# Redesigning a minibinder for a Natronomonas DUF7114 protein

The target was a DUF7114 family protein from Natronomonas.

Target sequence: MDEASNVRATALELTSDIERTPLGERIDSLLQDASMTPGALTVLTARTLGGDEFVEAAATRGVGVQLSYEGLRLARALVHDNAIWAAEDRTDGYIELLVSEVLVSRGFYHLARTEASDTAIQTVRRFARNQTRRQVPNFDPADLEGTLEGDILRLAVEAGATLVYPDPPAEAIAYADRLAEELDTTPLPDAEVALAGAREELRGITVSEATADRSATADQSR

Starting binder sequence: MSSDDDKDEKIDKFEKKHNKKFKKAKKKLQKYIDDGDDDEEKLREIIGEFFGLMDDLVDFFDKLFN

Co-folded model of the target and the binder:
Amino acid sequence: MDEASNVRATALELTSDIERTPLGERIDSLLQDASMTPGALTVLTARTLGGDEFVEAAATRGVGVQLSYEGLRLARALVHDNAIWAAEDRTDGYIELLVSEVLVSRGFYHLARTEASDTAIQTVRRFARNQTRRQVPNFDPADLEGTLEGDILRLAVEAGATLVYPDPPAEAIAYADRLAEELDTTPLPDAEVALAGAREELRGITVSEATADRSATADQSR
Amino acid sequence: MSSDDDKDEKIDKFEKKHNKKFKKAKKKLQKYIDDGDDDEEKLREIIGEFFGLMDDLVDFFDKLFN
Repeated sequence: MDEASNVRATALELTSDIERTPLGERIDSLLQDASMTPGALTVLTARTLGGDEFVEAAATRGVGVQLSYEGLRLARALVHDNAIWAAEDRTDGYIELLVSEVLVSRGFYHLARTEASDTAIQTVRRFARNQTRRQVPNFDPADLEGTLEGDILRLAVEAGATLVYPDPPAEAIAYADRLAEELDTTPLPDAEVALAGAREELRGITVSEATADRSATADQSR
Repeated sequence: MSSDDDKDEKIDKFEKKHNKKFKKAKKKLQKYIDDGDDDEEKLREIIGEFFGLMDDLVDFFDKLFN
């Protein structure tokens, strides 16, 4: 899928300044293997709502969303699953924790000046609160399953949509919520699978805008 | 010299402070690993410092733009 390939290429470019070290090598490997679903959704949203002229700017915002997800997903795994820390060589856990912080910071710097900044802020804050909640006695892990993925999908659509419309269409945000319910997986699946219906759902919003414009033009012709 | 120059200066100061905190947390984690330390509470505290860096980041930008 072109949007996913574009985000992957852009992410590799925007992180190319990181030195060739175990940290930099791990980031490169992670981005080569990542599904790109969040970032691809950002590009697809902007492209479908506004056209191809938004793709380049959307790819940068999409990288912001993607890096934020990958960083927070790693942080969740490091706290939730102790297998990394139980290994005789803990170097992998050390590198993953550093990668997590770098990816969240880099992703956030791409989003902080955008219209999606408040959603990005709340995504990180909700993640942090949920880590605290996990530590109370009798916490049920099922209560938090998929909450990060849902927040990331909403952030992805908002980041893309606000390139075209300063206030995102309520229908686009509603689609993000439906997509989160439909996928119901952690981590998010590959973009070609996850986003198979997204273009048609988002195109419905564009058709409504085009129909309204045609009606206004017809009135002037009279 | 007012709103945009002031924000850029605040961002520069924050980035320097944030990078110092990151380096400090990285150093604590490296020492924990190098010493072969097995204190689980100490490891949890070090991991918590990295989550604190994420919280500092979003708190700073929230205050700057809102």

Every structure described here, and every gain, loss or tie, was estimated by computation rather than measured.

1. The starting binder was the first template, meaning the best design so far. It received p.Glu15Val in helix 1, where the glutamate lay against the target's Tyr109. The design scored below the template and could not be placed reliably on the target. Valine's short, branched side chain may have suited both the helix and the tyrosine less well.

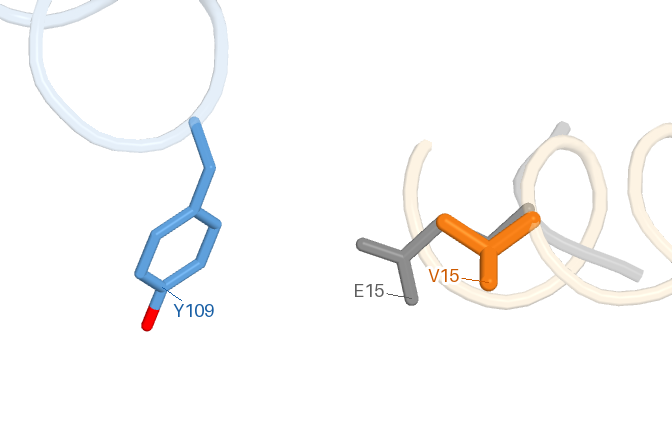
The p.Glu15Val replacement beside target Tyr109, with the old side chain in gray, the new one in orange and target residues in blue. These views use one predicted model apiece and draw its polar contacts as dashes; the discussion ignores those that don't recur across predictions.

2. The replacement p.Phe22Tyr added a hydroxyl to a helix 1 ring that rested on target Leu98, Glu101 and Val102. Predicted binding was reduced. No dependable complex emerged, but partly burying a polar group among those residues could have been costly.

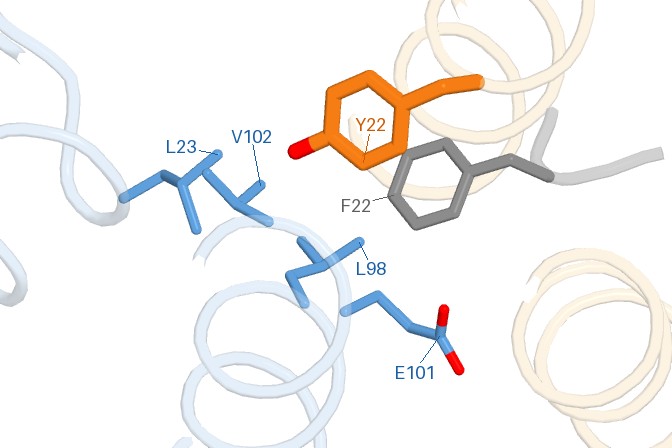
The p.Phe22Tyr replacement near target Leu98, Glu101 and Val102.

3. In helix 2, p.Val58Ile enlarged a side chain surrounded by target Phe108, Ile121, Val124 and Arg125. This design underperformed in silico. Its position on the target was uncertain, so crowding by the extra carbon was only a plausible explanation.

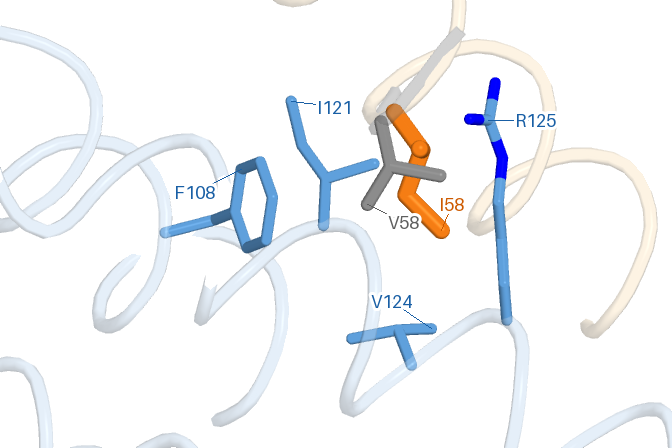
The p.Val58Ile replacement among target Phe108, Ile121, Val124 and Arg125.

4. With p.Val58Asp, a negative charge took the valine's place on that same largely hydrophobic patch. The replacement was predicted to be harmful and gave no trustworthy arrangement of the chains. Stripping water from a carboxylate probably cost more than target Arg125 could repay.

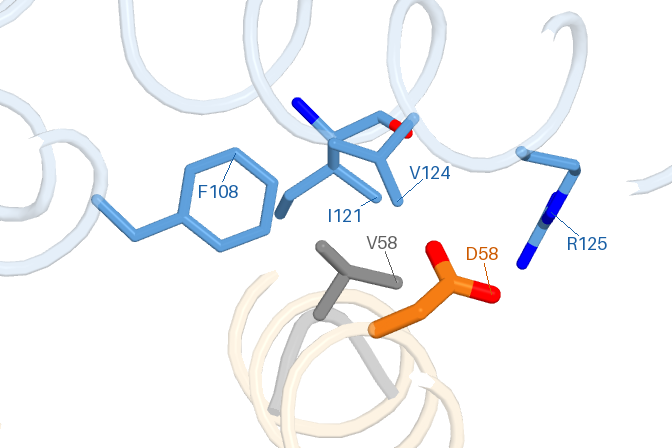
The p.Val58Asp replacement among target Phe108, Ile121, Val124 and Arg125.

5. The pair p.Asp8Leu/p.Glu40Gln changed a helix 1 aspartate salt-bridged to target Arg113 and a helix 2 glutamate that only grazed target Arg90. The design scored below the template, with no convincing fit. Leucine cannot form a salt bridge, which made it the likelier cause, but neither replacement was tried alone.

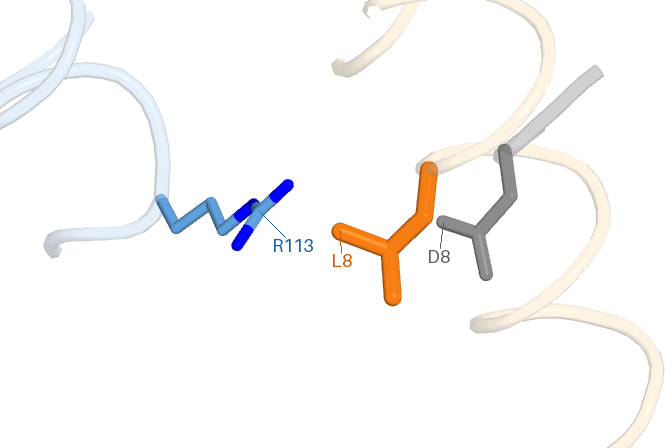
The p.Asp8Leu replacement beside target Arg113.

6. Next, p.Glu15Lys/p.Val58Ala reversed the charge beside target Tyr109 and trimmed the valine that touched target Phe108, Ile121, Val124 and Arg125. Predicted binding improved, and this design became the template. Lys15 still lay against Tyr109, Ala58 touched just Val124, and binder Asn66 gained a hydrogen bond to target Asp118. A smaller residue at 58 may have let helix 2 settle more comfortably, although the credit could not be divided between the replacements.

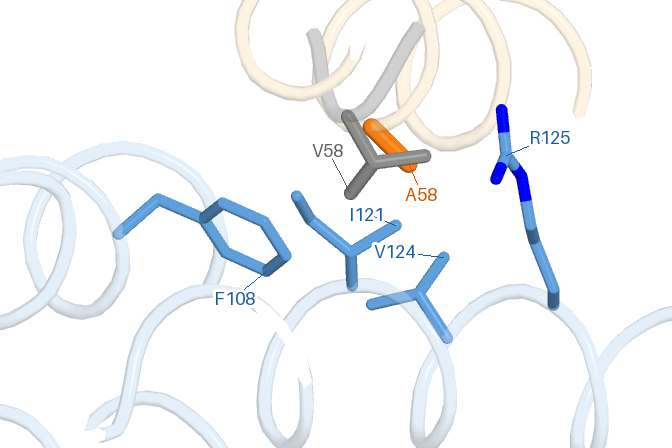
The p.Val58Ala replacement facing target Phe108, Ile121, Val124 and Arg125.

7. The replacement p.Leu57Ile reshaped a helix 2 side chain lying across target Val104, Ser105 and Phe108. It was predicted to impair binding. Isoleucine kept Ser105 and Phe108 but lost Val104, so branching nearer the backbone seemed a poorer fit in this template.

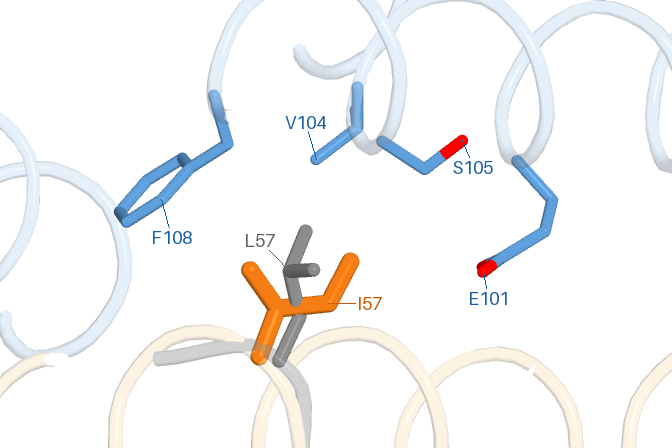
The p.Leu57Ile replacement near target Val104, Ser105 and Phe108.

8. Also in helix 2, p.Asp55Leu replaced an aspartate that scarcely reached target Val124 and Ala128. The design scored far above the template and took its place. Leu55 packed against target Arg125 and Ala128, binder Phe51 gained target Phe127, and binder Ala58 gained target Ile121, while the hydrogen bond from binder Asn66 disappeared. Trading a charge for a hydrocarbon side chain probably widened the helix's hydrophobic face.

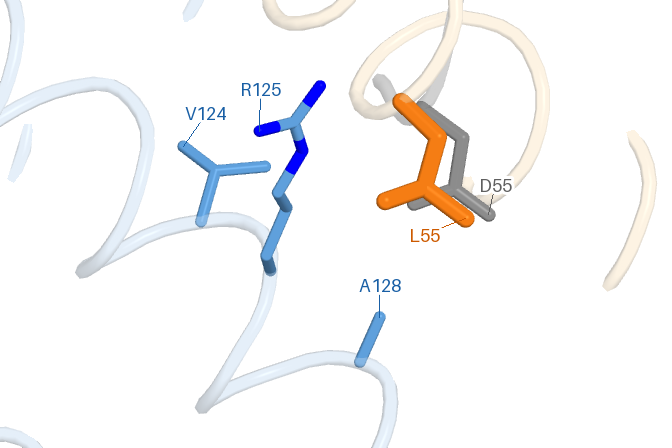
The p.Asp55Leu replacement beside target Val124, Arg125 and Ala128.

9. One helical turn away, p.Phe51Ile removed a ring that contacted target Ala75, Val79, Phe127 and Gln131. This design outperformed the template in silico and was carried forward. Ile51 kept Phe127, gave up the others and picked up target Ala128. Its compact shape may have fitted better beside binder Leu55, suggesting that fit mattered more than reach.

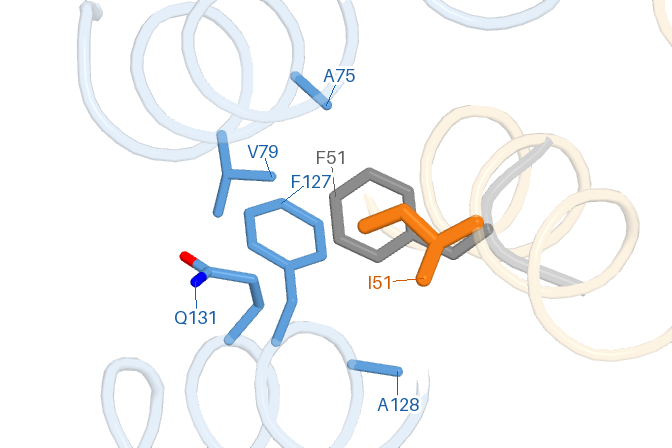
The p.Phe51Ile replacement with target Ala75, Val79, Phe127, Ala128 and Gln131.

10. The neighboring replacement p.Phe50Asp put an acid where a ring had covered target Leu97 and Leu98. Predicted binding was greatly reduced. Asp50 still touched Leu97, but it lost Leu98 and sat near the negative charge of target Glu101. Binder Ile47 also lost its contact with Leu97. Charge repulsion and lost hydrophobic cover probably acted together.

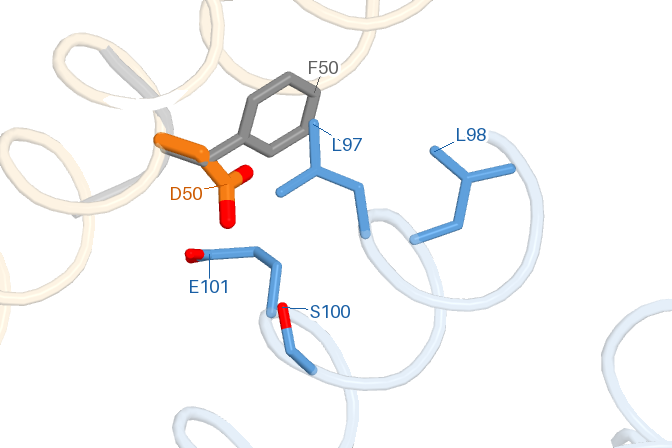
The p.Phe50Asp replacement near target Leu97, Leu98 and Glu101.

11. Late in helix 1, p.Ile33Val shortened a side chain that leaned on target Arg90 and Tyr94. It was predicted to be harmless, and the template was kept. Val33 reached only Arg90, and binder Tyr32 lost its own contact with that arginine. This end of the interface apparently tolerated a little less packing.

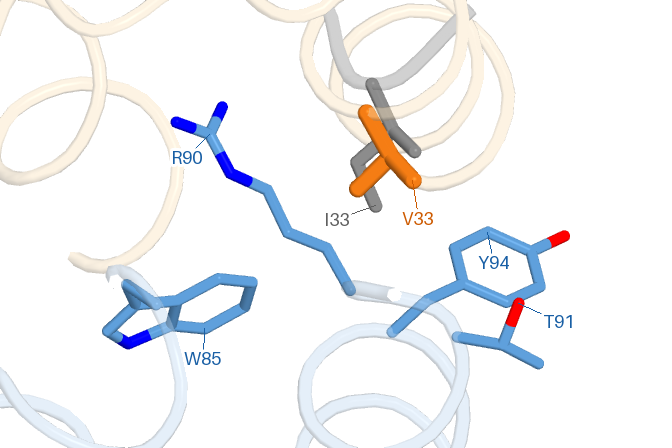
The p.Ile33Val replacement near target Trp85, Arg90 and Tyr94.

12. With p.His18Lys, lysine replaced a helix 1 histidine hydrogen-bonded to target Glu101. Predicted binding was essentially unchanged, so the histidine stayed. Lys18 formed a salt bridge with Glu101 and a hydrogen bond to target Ser105, and binder Phe50 now touched Glu101 too. The cost of desolvating and ordering a flexible lysine may have offset these gains.

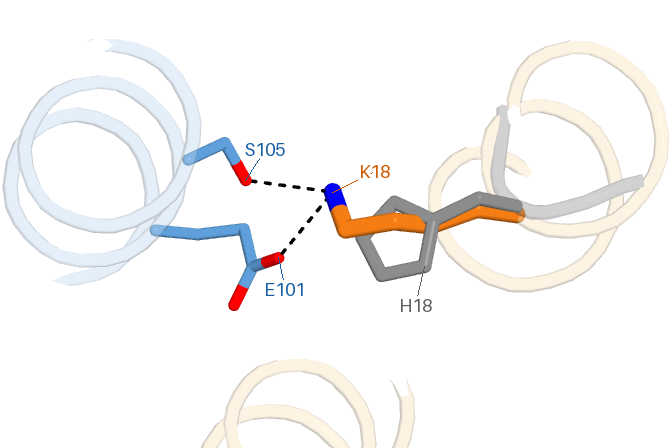
The p.His18Lys replacement beside target Glu101 and Ser105.

13. The replacement p.Leu57Ile returned on a template now carrying Ile51 and Leu55, where Leu57 still met target Val104, Ser105 and Phe108. The design scored about level and was not adopted. Isoleucine lost Val104 just as in design 7, so its contacts did not explain the different outcome. Perhaps the remodelled packing nearby made the position more forgiving.

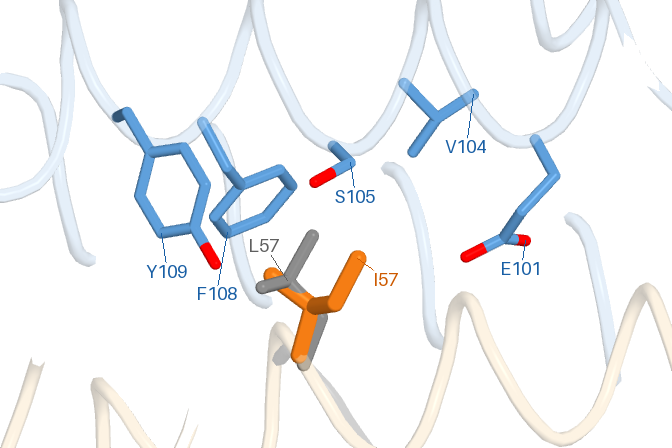
The p.Leu57Ile replacement with target Val104, Ser105, Phe108 and Tyr109.

14. The pair p.Phe22Leu/p.Asp37Tyr altered the ring on target Leu98 and Glu101, along with a loop residue making a backbone hydrogen bond to target Arg90. The design underperformed in silico. Leu22 lost Leu98, and binder Gln30 lost its hydrogen bond to target Tyr94. Tyr37 kept the backbone bond, and binder Asp38 gained a salt bridge to Arg90. Thinner packing at 22 was a plausible cause, though the loop replacement could have contributed.

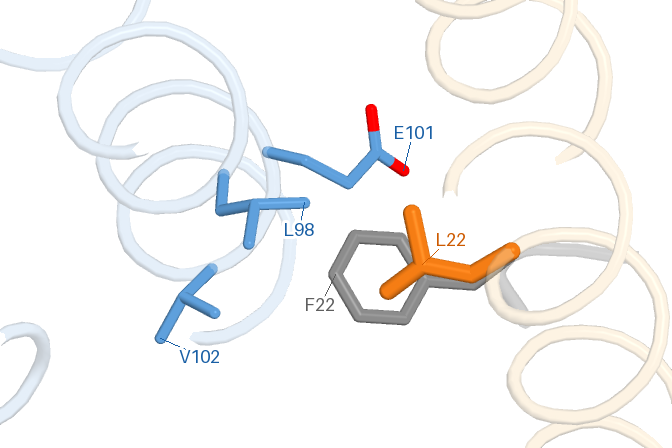
The p.Phe22Leu replacement near target Leu98, Glu101 and Val102.

15. In p.Ala58Tyr, an aromatic ring replaced the methyl group nestled against target Phe108, Ile121 and Val124. The design scored far below the template, and no reliable complex was modelled. Together with the isoleucine result, this suggested that the site had little spare room.

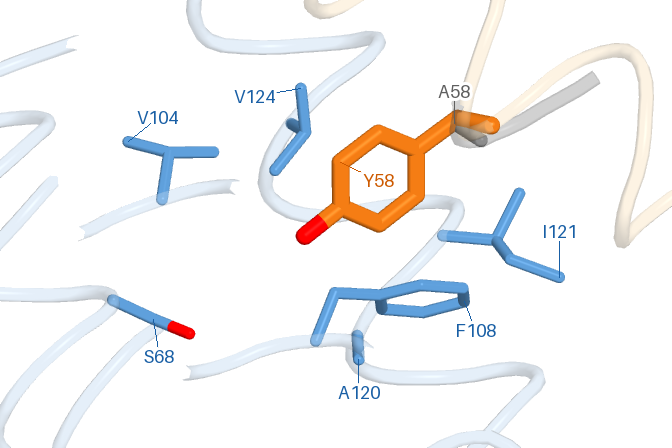
The p.Ala58Tyr replacement among target Val104, Phe108, Ile121 and Val124.

16. The replacement p.Ile47Tyr enlarged a helix 2 residue that sat against target Trp85 and Leu97. Its predicted effect was neutral, leaving the template in place. Tyr47 contacted target Ala75, Val79, Ile84 and Leu97, with hydrogen bonds to the target's Gln131 and Ala75 backbone. Binder Leu43 and Arg44 gained contacts with target Ile84 and Gln135, respectively. However, binder positions 29 and 47 lost target Trp85, and binder Ile51 lost target Phe127, so gains and losses may have cancelled.

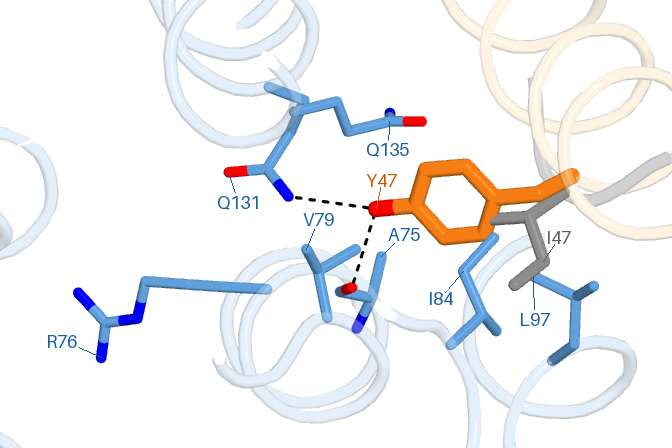
The p.Ile47Tyr replacement with target Ala75, Val79, Ile84, Leu97 and Gln131.

17. The pair p.Lys26Met/p.Leu57His changed a helix 1 lysine lying along target Tyr94 and Leu98, and the leucine on target Val104, Ser105 and Phe108. Together they were predicted to impair binding severely. Met26 lost Leu98 and His57 lost Val104, while binder Lys15, Gln30 and Ile47 lost interactions with target Tyr109, Tyr94 and Leu97, respectively. A polar ring at 57 may have unsettled the interface, but its effect could not be separated from the methionine's.

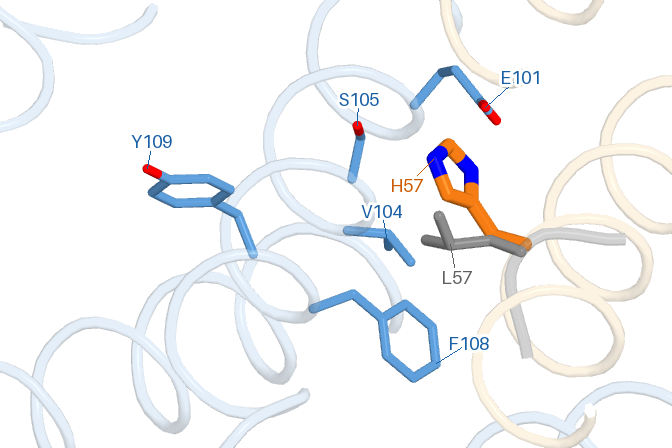
The p.Leu57His replacement near target Val104, Ser105 and Phe108.

The best design overall was design 9, carrying p.Glu15Lys/p.Phe51Ile/p.Asp55Leu/p.Val58Ala. It scored far above the starting binder, and its interface was predicted with confidence.

Final binder sequence: MSSDDDKDEKIDKFKKKHNKKFKKAKKKLQKYIDDGDDDEEKLREIIGEFIGLMLDLADFFDKLFN

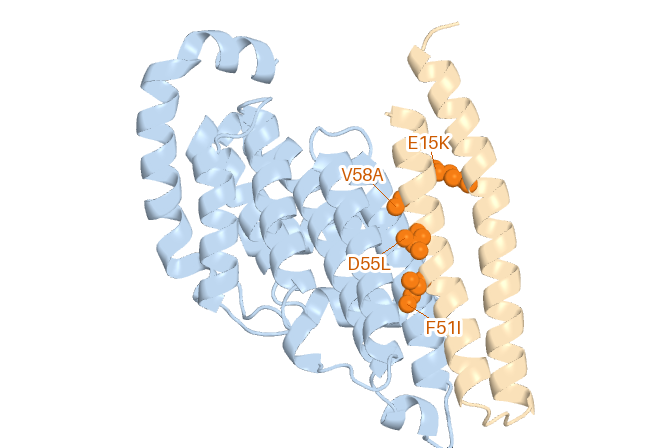
The whole final complex, with the target in pale blue, the binder in pale orange and side chains that differ from the start as orange spheres.

For this target, the predictions favored a hydrophobic stripe along binder helix 2, made of Ile47, Phe50, Ile51, Met54, Leu55, Leu57, Ala58 and Phe61. The clearest preferences were leucine over aspartate at 55, isoleucine over phenylalanine at 51, and phenylalanine over aspartate at 50. Position 58 appeared to need a small nonpolar side chain, and leucine was the safest choice at 57.

On binder helix 1, the favored design kept Phe22 and Lys26 against target Leu98, with a long side chain at 15 beside target Tyr109. Salt bridges flanked the packing, from binder Asp8 to target Arg113 and from binder Asp59 and Asp62 to target Arg125. Lysine at binder position 18, valine at 33 and tyrosine at 47 were tolerated without predicted benefit.

The predictions argued against giving the binder an acid at 50 or 58, extra bulk at 58, valine at 15 or tyrosine at 22. Leucine at 8 or 22 and histidine at 57 also looked risky, though each was tried only alongside another replacement.